Student: How does a nanobody grip a site that mixes greasy helical surface, charged side chains and an exposed strand edge? The target is the putative mRNA interferase YoeB.

Target sequence: MEIEFHADALSDREYWMKSGNKIIQKKIGELIIAIGKDPFNGIGKPEPLKYQYTGLWSRRINKEHRLIYKVEENLIKIYSMKGHYY

Starting nanobody, numbered sequentially: QVQLVESGGALVQPGGSLRLSCAASGFTFRFYVARWYRQAPGKEREWVAGILTVFDYPSYEDSVEGRFTISRDDARNTVYLQMNSLKPEDTAVYYCTKSNIRLPGEPSGTYWGQGTQVTVSS

Computed backbone of the complex, before any changes:
């Protein structure tokens, strides 16, 4: 599986680098690796999103933050890694 | 065109150490996953270690965790595998791979090296 970052995911990555929060950085790394191995199963409670976010998937970074991604044929697009959808 | 070249494989005694290098030439990716695989004679290729460079997240196959360390030096465009406490079962050809994490406008690709032989015997 190949992985691509959306511009928002790049901004979030820079935010987390600046923050120095090693726990969140490590968790995001674990999730990205897990998504690449199996985009629909694994750590972080993967679940499909609903309503205006239909077609996207979520995995938990922690209580406050989610990793949001889309699965296409042989490609995974990471849309964000900060914040919580509602 | 991206080329990967592994080096550092050698004959070593049990308990010894080696450092493998995976040098890339050509295009340099901002974000990538690098992996080491190994293949012993008559066995299928198996994953050994990987590093995701978004936040430098390393991961290891259970039998090498604590003994092997994957790292990188982007100034040299090189990924390393430090192998300590080597055992006869670590004997294999070791291969590195690099897969870019694509930014808009970048090409995608997964690149393999030719392999380097590691032999652990008395």
């Amino acid at each position: 599986m190949e992985i691509e970052f959306h511009a928002d995911a790049l901004s979030d990555r820079e935010y987390w680098m600046k923050s120095g929060n090693k726990i969140i950085q490590k968790k995001i790394g674990e999730l990205i690796i897990a998504i690449g191995k199996d985009p629909f199963n694994g750590i972080g409670k993967p679940e499909p999103l609903k309503y205006q976010y239909t077609g996207l998937w979520s995995r938990r970074i922690n209580k406050e933050h989610r990793l949001i991604y889309k699965v296409e044929e042989n490609l995974i697009k990471i849309y964000s890694m900060k914040g919580h959808y509602y | 065109q991206v080329q990967l070249v592994e080096s550092g494989g050698a004959l070593v005694q049990p308990g010894g150490s080696l450092r493998l290098s995976c040098a890339a030439s050509g295009f340099t990716f901002r974000f990538y996953v690098a992996r080491w695989y190994r293949q012993a004679p008559g066995k299928e290729r198996e994953w050994v270690a990987g590093i995701l460079t978004v936040f430098d997240y390393p991961s290891y196959e259970d039998s090498v965790e604590g003994r092997f360390t994957i790292s990188r030096d982007d100034a040299r465009n090189t990924v390393y595998l430090q192998m300590n406490s080597l055992k006869p079962e670590d004997t294999a050809v070791y291969y590195c791979t690099k897969s870019n994490i694509r930014l808009p406008g970048e090409p995608s690709g997964t690149y393999w090296g030719q392999g380097t032989q590691v032999t652990v015997s008395s």

Tutor: It must cover nonpolar surface while giving buried polar groups partners. Every structure and binding effect here is a computational judgment of a modelled interface, not a measurement.

Student: Take F31I/L103G/S108E. Binder F31 and L103 lie against target F5 and L10, and binder S108 hydrogen-bonds to target E2.

Tutor: This candidate is predicted to bind more weakly than the start and has no reliable placement. Shrinking two hydrophobic side chains may cost packing.

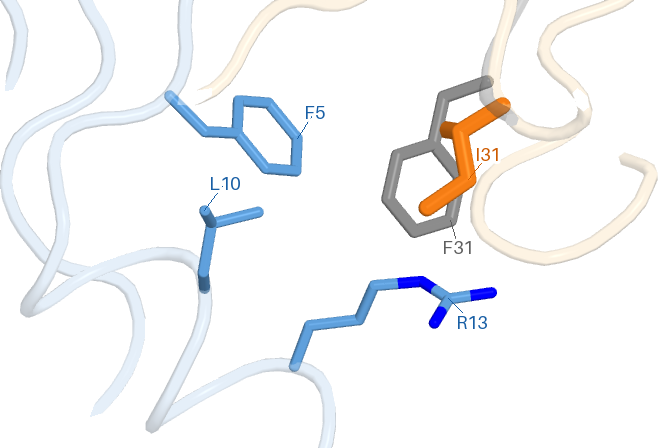
F31I beside target F5, L10 and R13, with the old side chain gray, the new orange and target residues blue. In every panel, a dashed line is a polar contact in that particular model; some don't hold up in repeat predictions, and the text doesn't count them.

Student: And F31P/Y57H/L103F? Besides those two hydrophobic positions, it changes Y57, which rests on target K26, G29, E30 and I33.

Tutor: Weaker binding is predicted. Its position is uncertain, so contacts cannot identify a culprit.

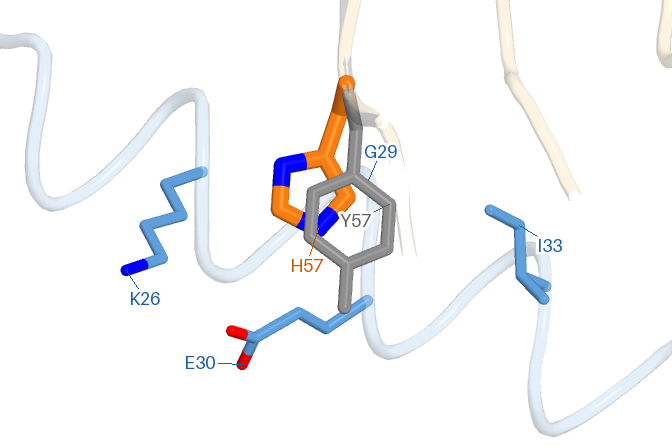
Y57H near target K26, G29, E30 and I33.

Student: What about V54L/Y57F/R102K/P104L? V54 touches target F5 and R13, Y57 lies along the helix, R102 salt-bridges target E4, and P104 grazes target F5.

Tutor: It is predicted to bind more weakly, so the start remains the running best. No dependable structure shows why.

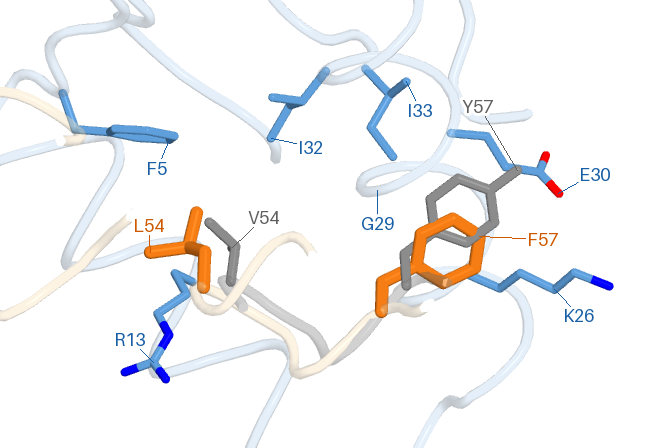
Y57F/V54L with target F5, R13, K26 and I33.

Student: Consider L52Y/I101D/R102K. L52 touches target G29, I32 and I33. I101 packs against target I3 and F5, whose backbone pairs with binder R102.

Tutor: This is predicted to bind more tightly and becomes the running best. Y52 reaches target F5 and hydrogen-bonds to target R13, which binder D101 salt-bridges. K102 keeps the backbone bond to target F5 but forms no salt bridge. The nanobody shifts, bringing its W47 against target I33 and K37. Engaging the target arginine may help, though no substitution is isolated.

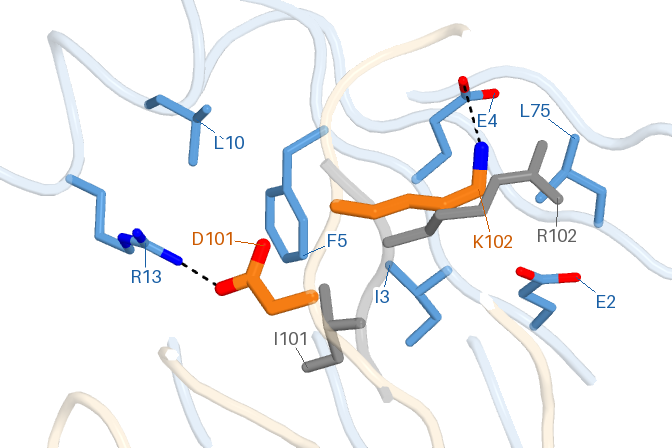
R102K/I101D among target I3, E4, F5 and R13.

Student: What does V33T/Y52L/D101I/K102R do? It reverses those substitutions and changes V33, which skims target I3, I32 and I33.

Tutor: Predicted binding is weaker, with no settled orientation. Losing the reach of binder Y52 is one possible cause.

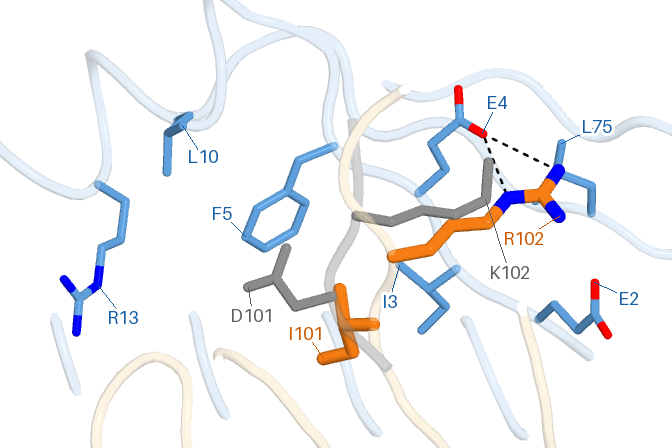
K102R/D101I among target I3, E4, F5 and R13.

Student: And Y57H/N100F/S108N? Y57 now meets target K22, Q25 and K26, N100 brushes target I3, and S108 bonds to target E2.

Tutor: It is predicted to bind more weakly. The geometry is unclear, but histidine may cover the helix less well than tyrosine.

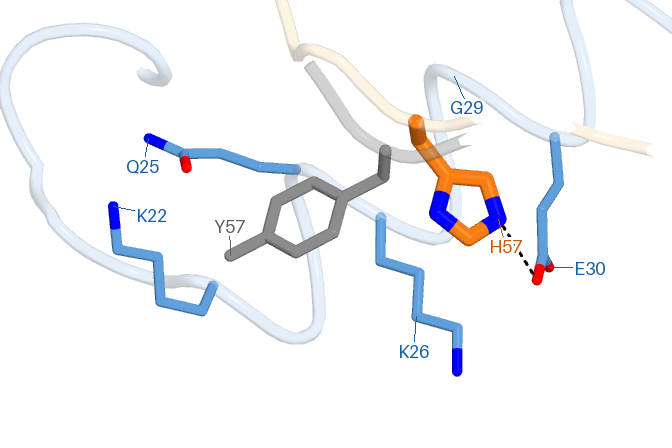
Y57H near target K22, Q25 and K26.

Student: How about N100Y/D101M/G105N? N100 and G105 lightly touch target I3 and E4 respectively, while D101 contacts target F5 and R13.

Tutor: Much weaker binding is predicted, without a trustworthy arrangement. Added bulk and a lost glycine could distort the binder's CDR3 loop.

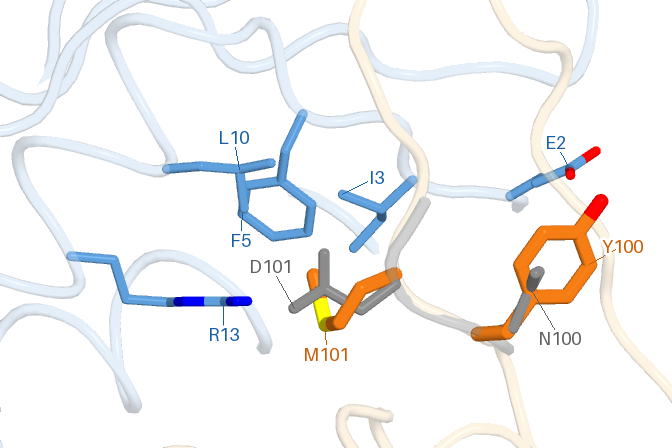
D101M/N100Y overlaid on the running best's pose, near target I3, F5 and R13.

Student: Take Y52R/K102Y/S108H/G109Y. Y52 bonds to target R13, K102 lies against target E4, and S108 and G109 bond to target E2.

Tutor: This candidate is predicted to bind far more weakly. It cannot be placed reliably, but an arginine at binder position 52 might repel target R13.

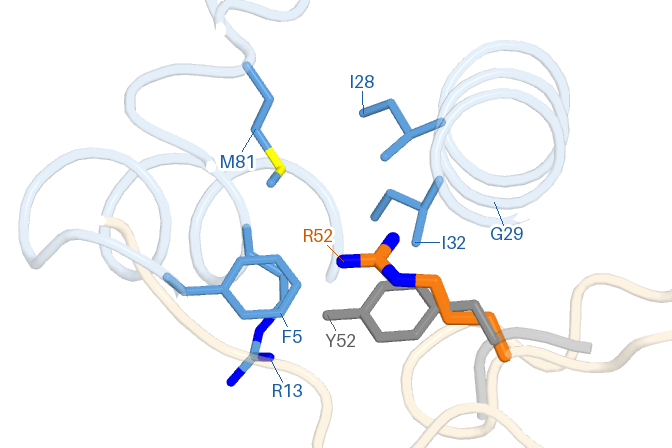
Y52R overlaid on the running best's pose, near target F5, R13 and I32.

Student: What of F31W/V54I/D101L? V54 touches target R13 and M17, which binder F31 only grazes, and D101 holds its salt bridge.

Tutor: The prediction is much weaker binding, with contacts unresolved. Larger side chains may crowd target R13.

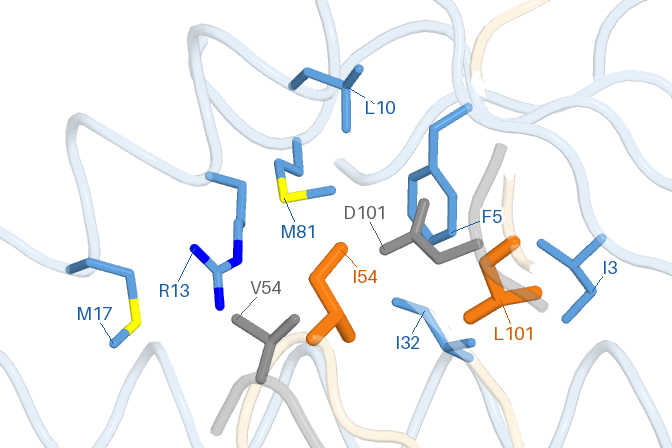
V54I/D101L around target F5, R13 and M17.

Student: And V33L/S99T/G109S? V33 skims target I32, S99 brushes target M1, and the G109 backbone bonds to target E2.

Tutor: It is predicted to bind more weakly. Leucine might be too large here, though no firm structure supports that.

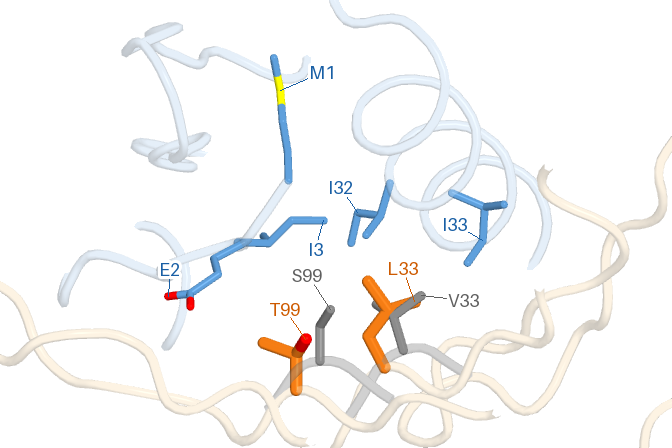
V33L/S99T near target M1, I3, I32 and I33.

Student: Consider R30E/F55Y/S99L. R30 has no steady partner, S99 brushes target M1, and F55 nestles among target R13, W16, M17, Q25 and I28.

Tutor: Binding is predicted to be far weaker. Without a credible complex, the three effects cannot be separated.

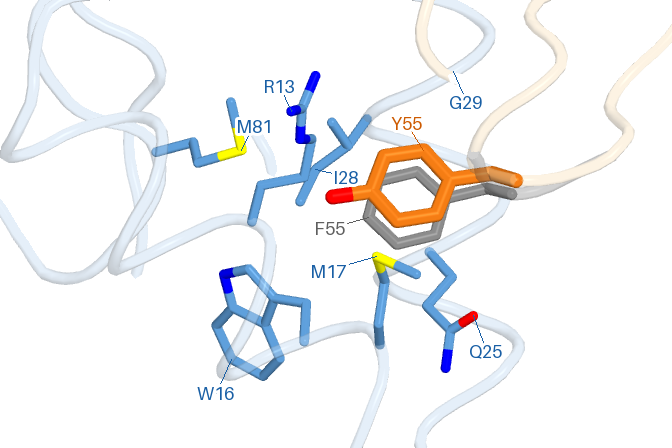
F55Y among target R13, W16, M17 and I28.

Student: What about V54A/D101I/K102R/S108G? V54 touches target R13 and M17, D101 pairs with target R13, K102 meets target E4 and F5, and S108 bonds to target E2.

Tutor: This is predicted to bind far more tightly and becomes the running best. I101 packs against target I3 and F5. R102 pairs with their backbone and salt-bridges target E2 and E4. A54 still touches target R13, while G108 scarcely reaches target E2.

Arginine's broad charged group plausibly suits the two glutamates. Yet D101I/K102R also appeared in a losing candidate, so the pair may need binder Y52 or the smaller residues at 54 and 108.

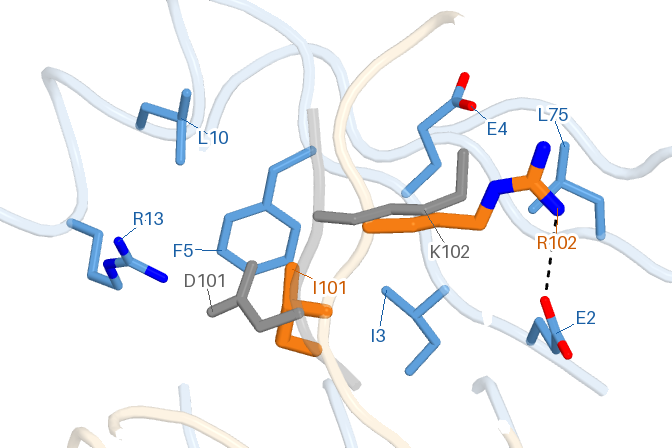
K102R/D101I with target E2, I3, E4 and F5.

Student: How does G50L/Y57V/I101V/G108K fare? G50 grazes target I33, Y57 meets target Q25 and K26, and I101 and G108 sit as just described.

Tutor: It is predicted to bind much more weakly and lacks a clear orientation. Enlarging glycines while trimming packing residues may spoil the fit.

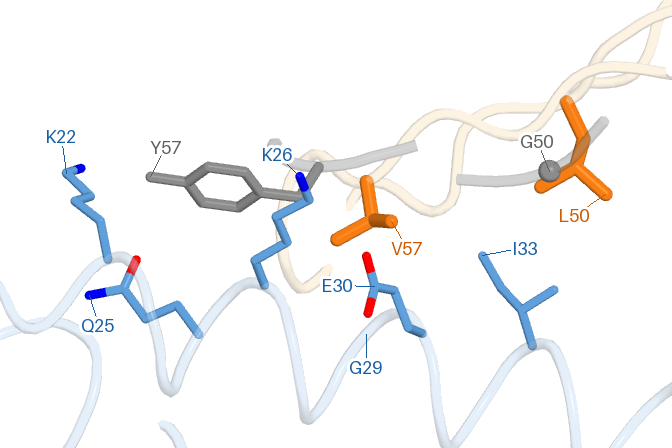
Y57V/G50L near target Q25, K26 and I33.

Student: And Y52D/Y57E/P104Q? Y52 contacts target F5, R13 and I32, Y57 lies on the helix, and P104 touches target E4 and H6.

Tutor: Far weaker binding is expected. Placement is doubtful, but trading aromatic rings for acids probably sacrifices nonpolar packing.

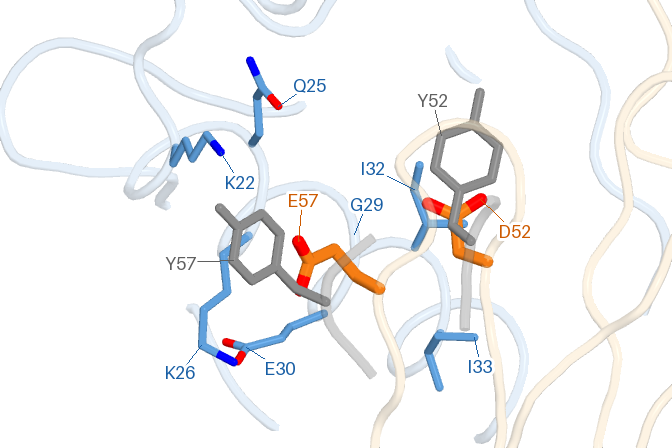
Y52D/Y57E near target Q25, K26 and I32.

Student: Take I101Y/P104S/G108H. All three binder positions line the target stretch from E2 to H6.

Tutor: This candidate is predicted to bind much more weakly, with no convincing docking. The new rings may be too bulky beside the strand.

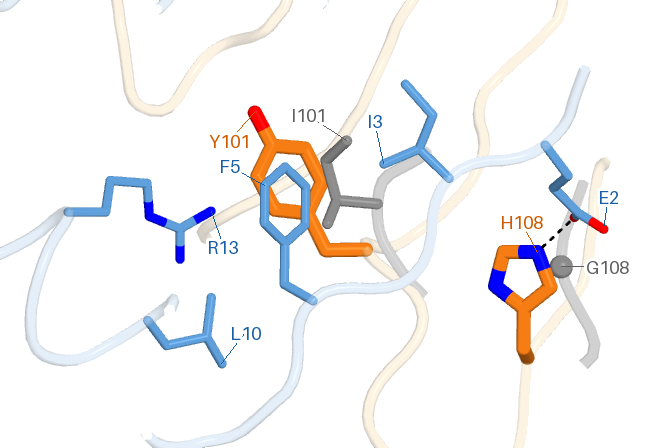
I101Y/G108H beside target E2, I3 and F5.

Student: What of R35H/G50R/F55I? R35 skims target G36, G50 skims target I33, and F55 occupies the pocket by target W16.

Tutor: Predicted binding is far weaker. The new contacts are unknown, but isoleucine may fill that pocket poorly, or arginine may not fit where glycine sat.

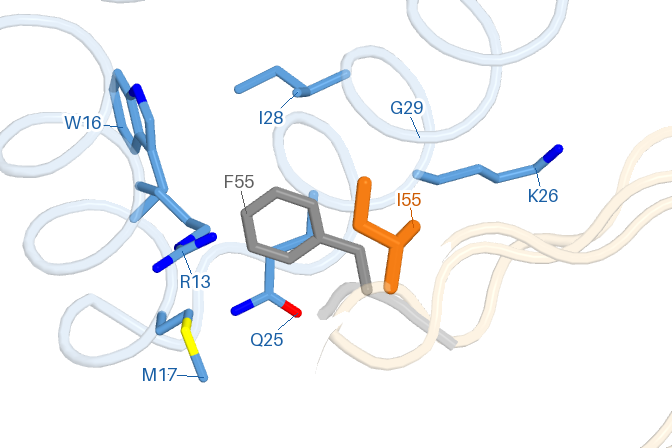
F55I overlaid on the running best's pose, among target W16, M17 and I28.

Student: And F31K/F55L/L103H/G108D? F31 touches target R13 and M17, F55 fills the pocket, L103 meets target L10, and G108 lies near target E2.

Tutor: It is predicted to bind far more weakly. No reliable geometry emerges, though lost rings and like charges near target R13 and E2 could both hurt.

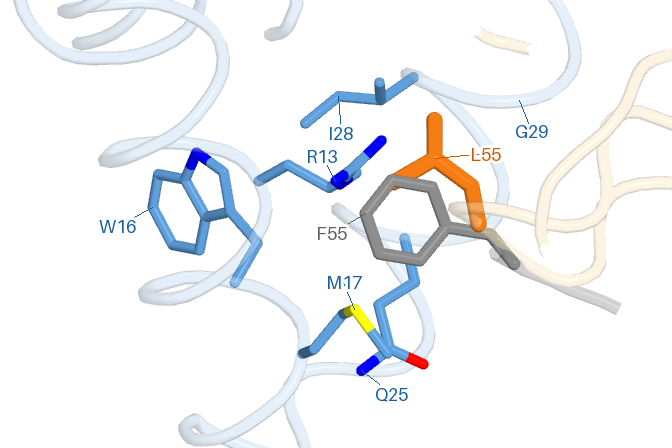
F55L overlaid on the running best's pose, among target R13, W16 and M17.

Student: Consider V33T/F55Y/G109A. V33 skims target I3, I32 and I33, F55 sits in the pocket, and G109 brushes target E2.

Tutor: This is predicted to bind far more tightly and becomes the running best. Y55 keeps the pocket contacts and adds a hydrogen bond to the backbone of target R13, although binder Y52 loses its bond to that residue. T33 packs against target I33, whose backbone now bonds to binder R35. A109 still only brushes target E2.

The new backbone bonds may explain the gain. F55Y and V33T each appeared in a losing candidate, so their companions seem to matter.

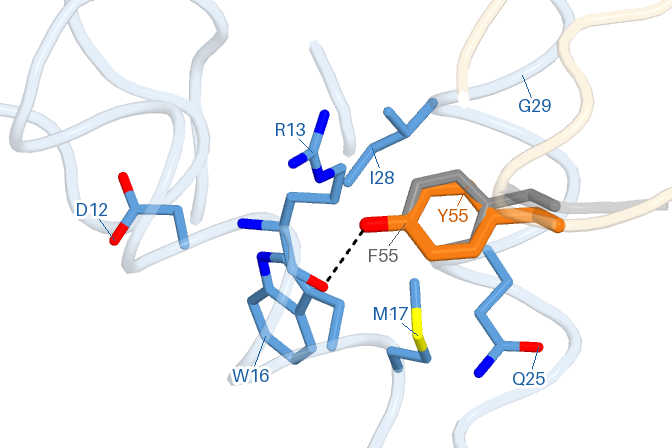
F55Y among target R13, W16, M17, Q25 and I28.

Student: Which design is best overall?

Tutor: That one, which is predicted to bind far more tightly than the start. It carries V33T/L52Y/V54A/F55Y/S108G/G109A.

Final sequence: QVQLVESGGALVQPGGSLRLSCAASGFTFRFYTARWYRQAPGKEREWVAGIYTAYDYPSYEDSVEGRFTISRDDARNTVYLQMNSLKPEDTAVYYCTKSNIRLPGEPGATYWGQGTQVTVSS

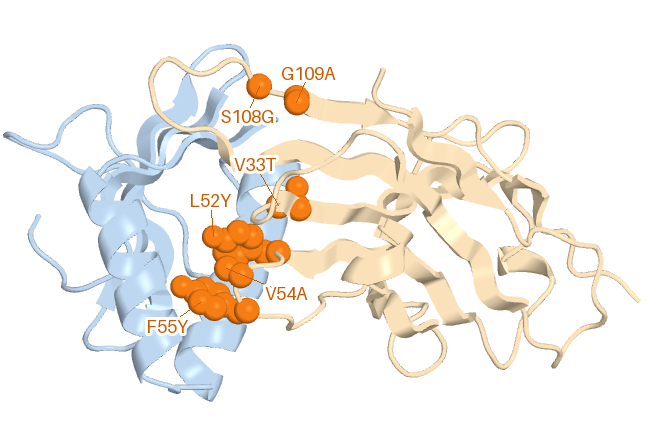
The final complex, with the target pale blue, the binder pale orange and side chains that differ from the start as orange spheres.

Student: So what does this target want from a binder?

Tutor: The predictions favor aromatic rings against the helices: binder Y52 by target G29 and I32, Y55 in the pocket by target W16, and binder F31 and Y57 alongside. At the strand, they favor hydrophobic I101 against target I3 and F5, with binder R102 pairing with the backbone and both glutamates. Small residues appear to suit binder positions 33, 50, 54, 108 and 109.

They argue against replacing those rings with charged or aliphatic side chains, and against crowding the small positions. Since the substitutions come in groups, these preferences apply most safely in combination.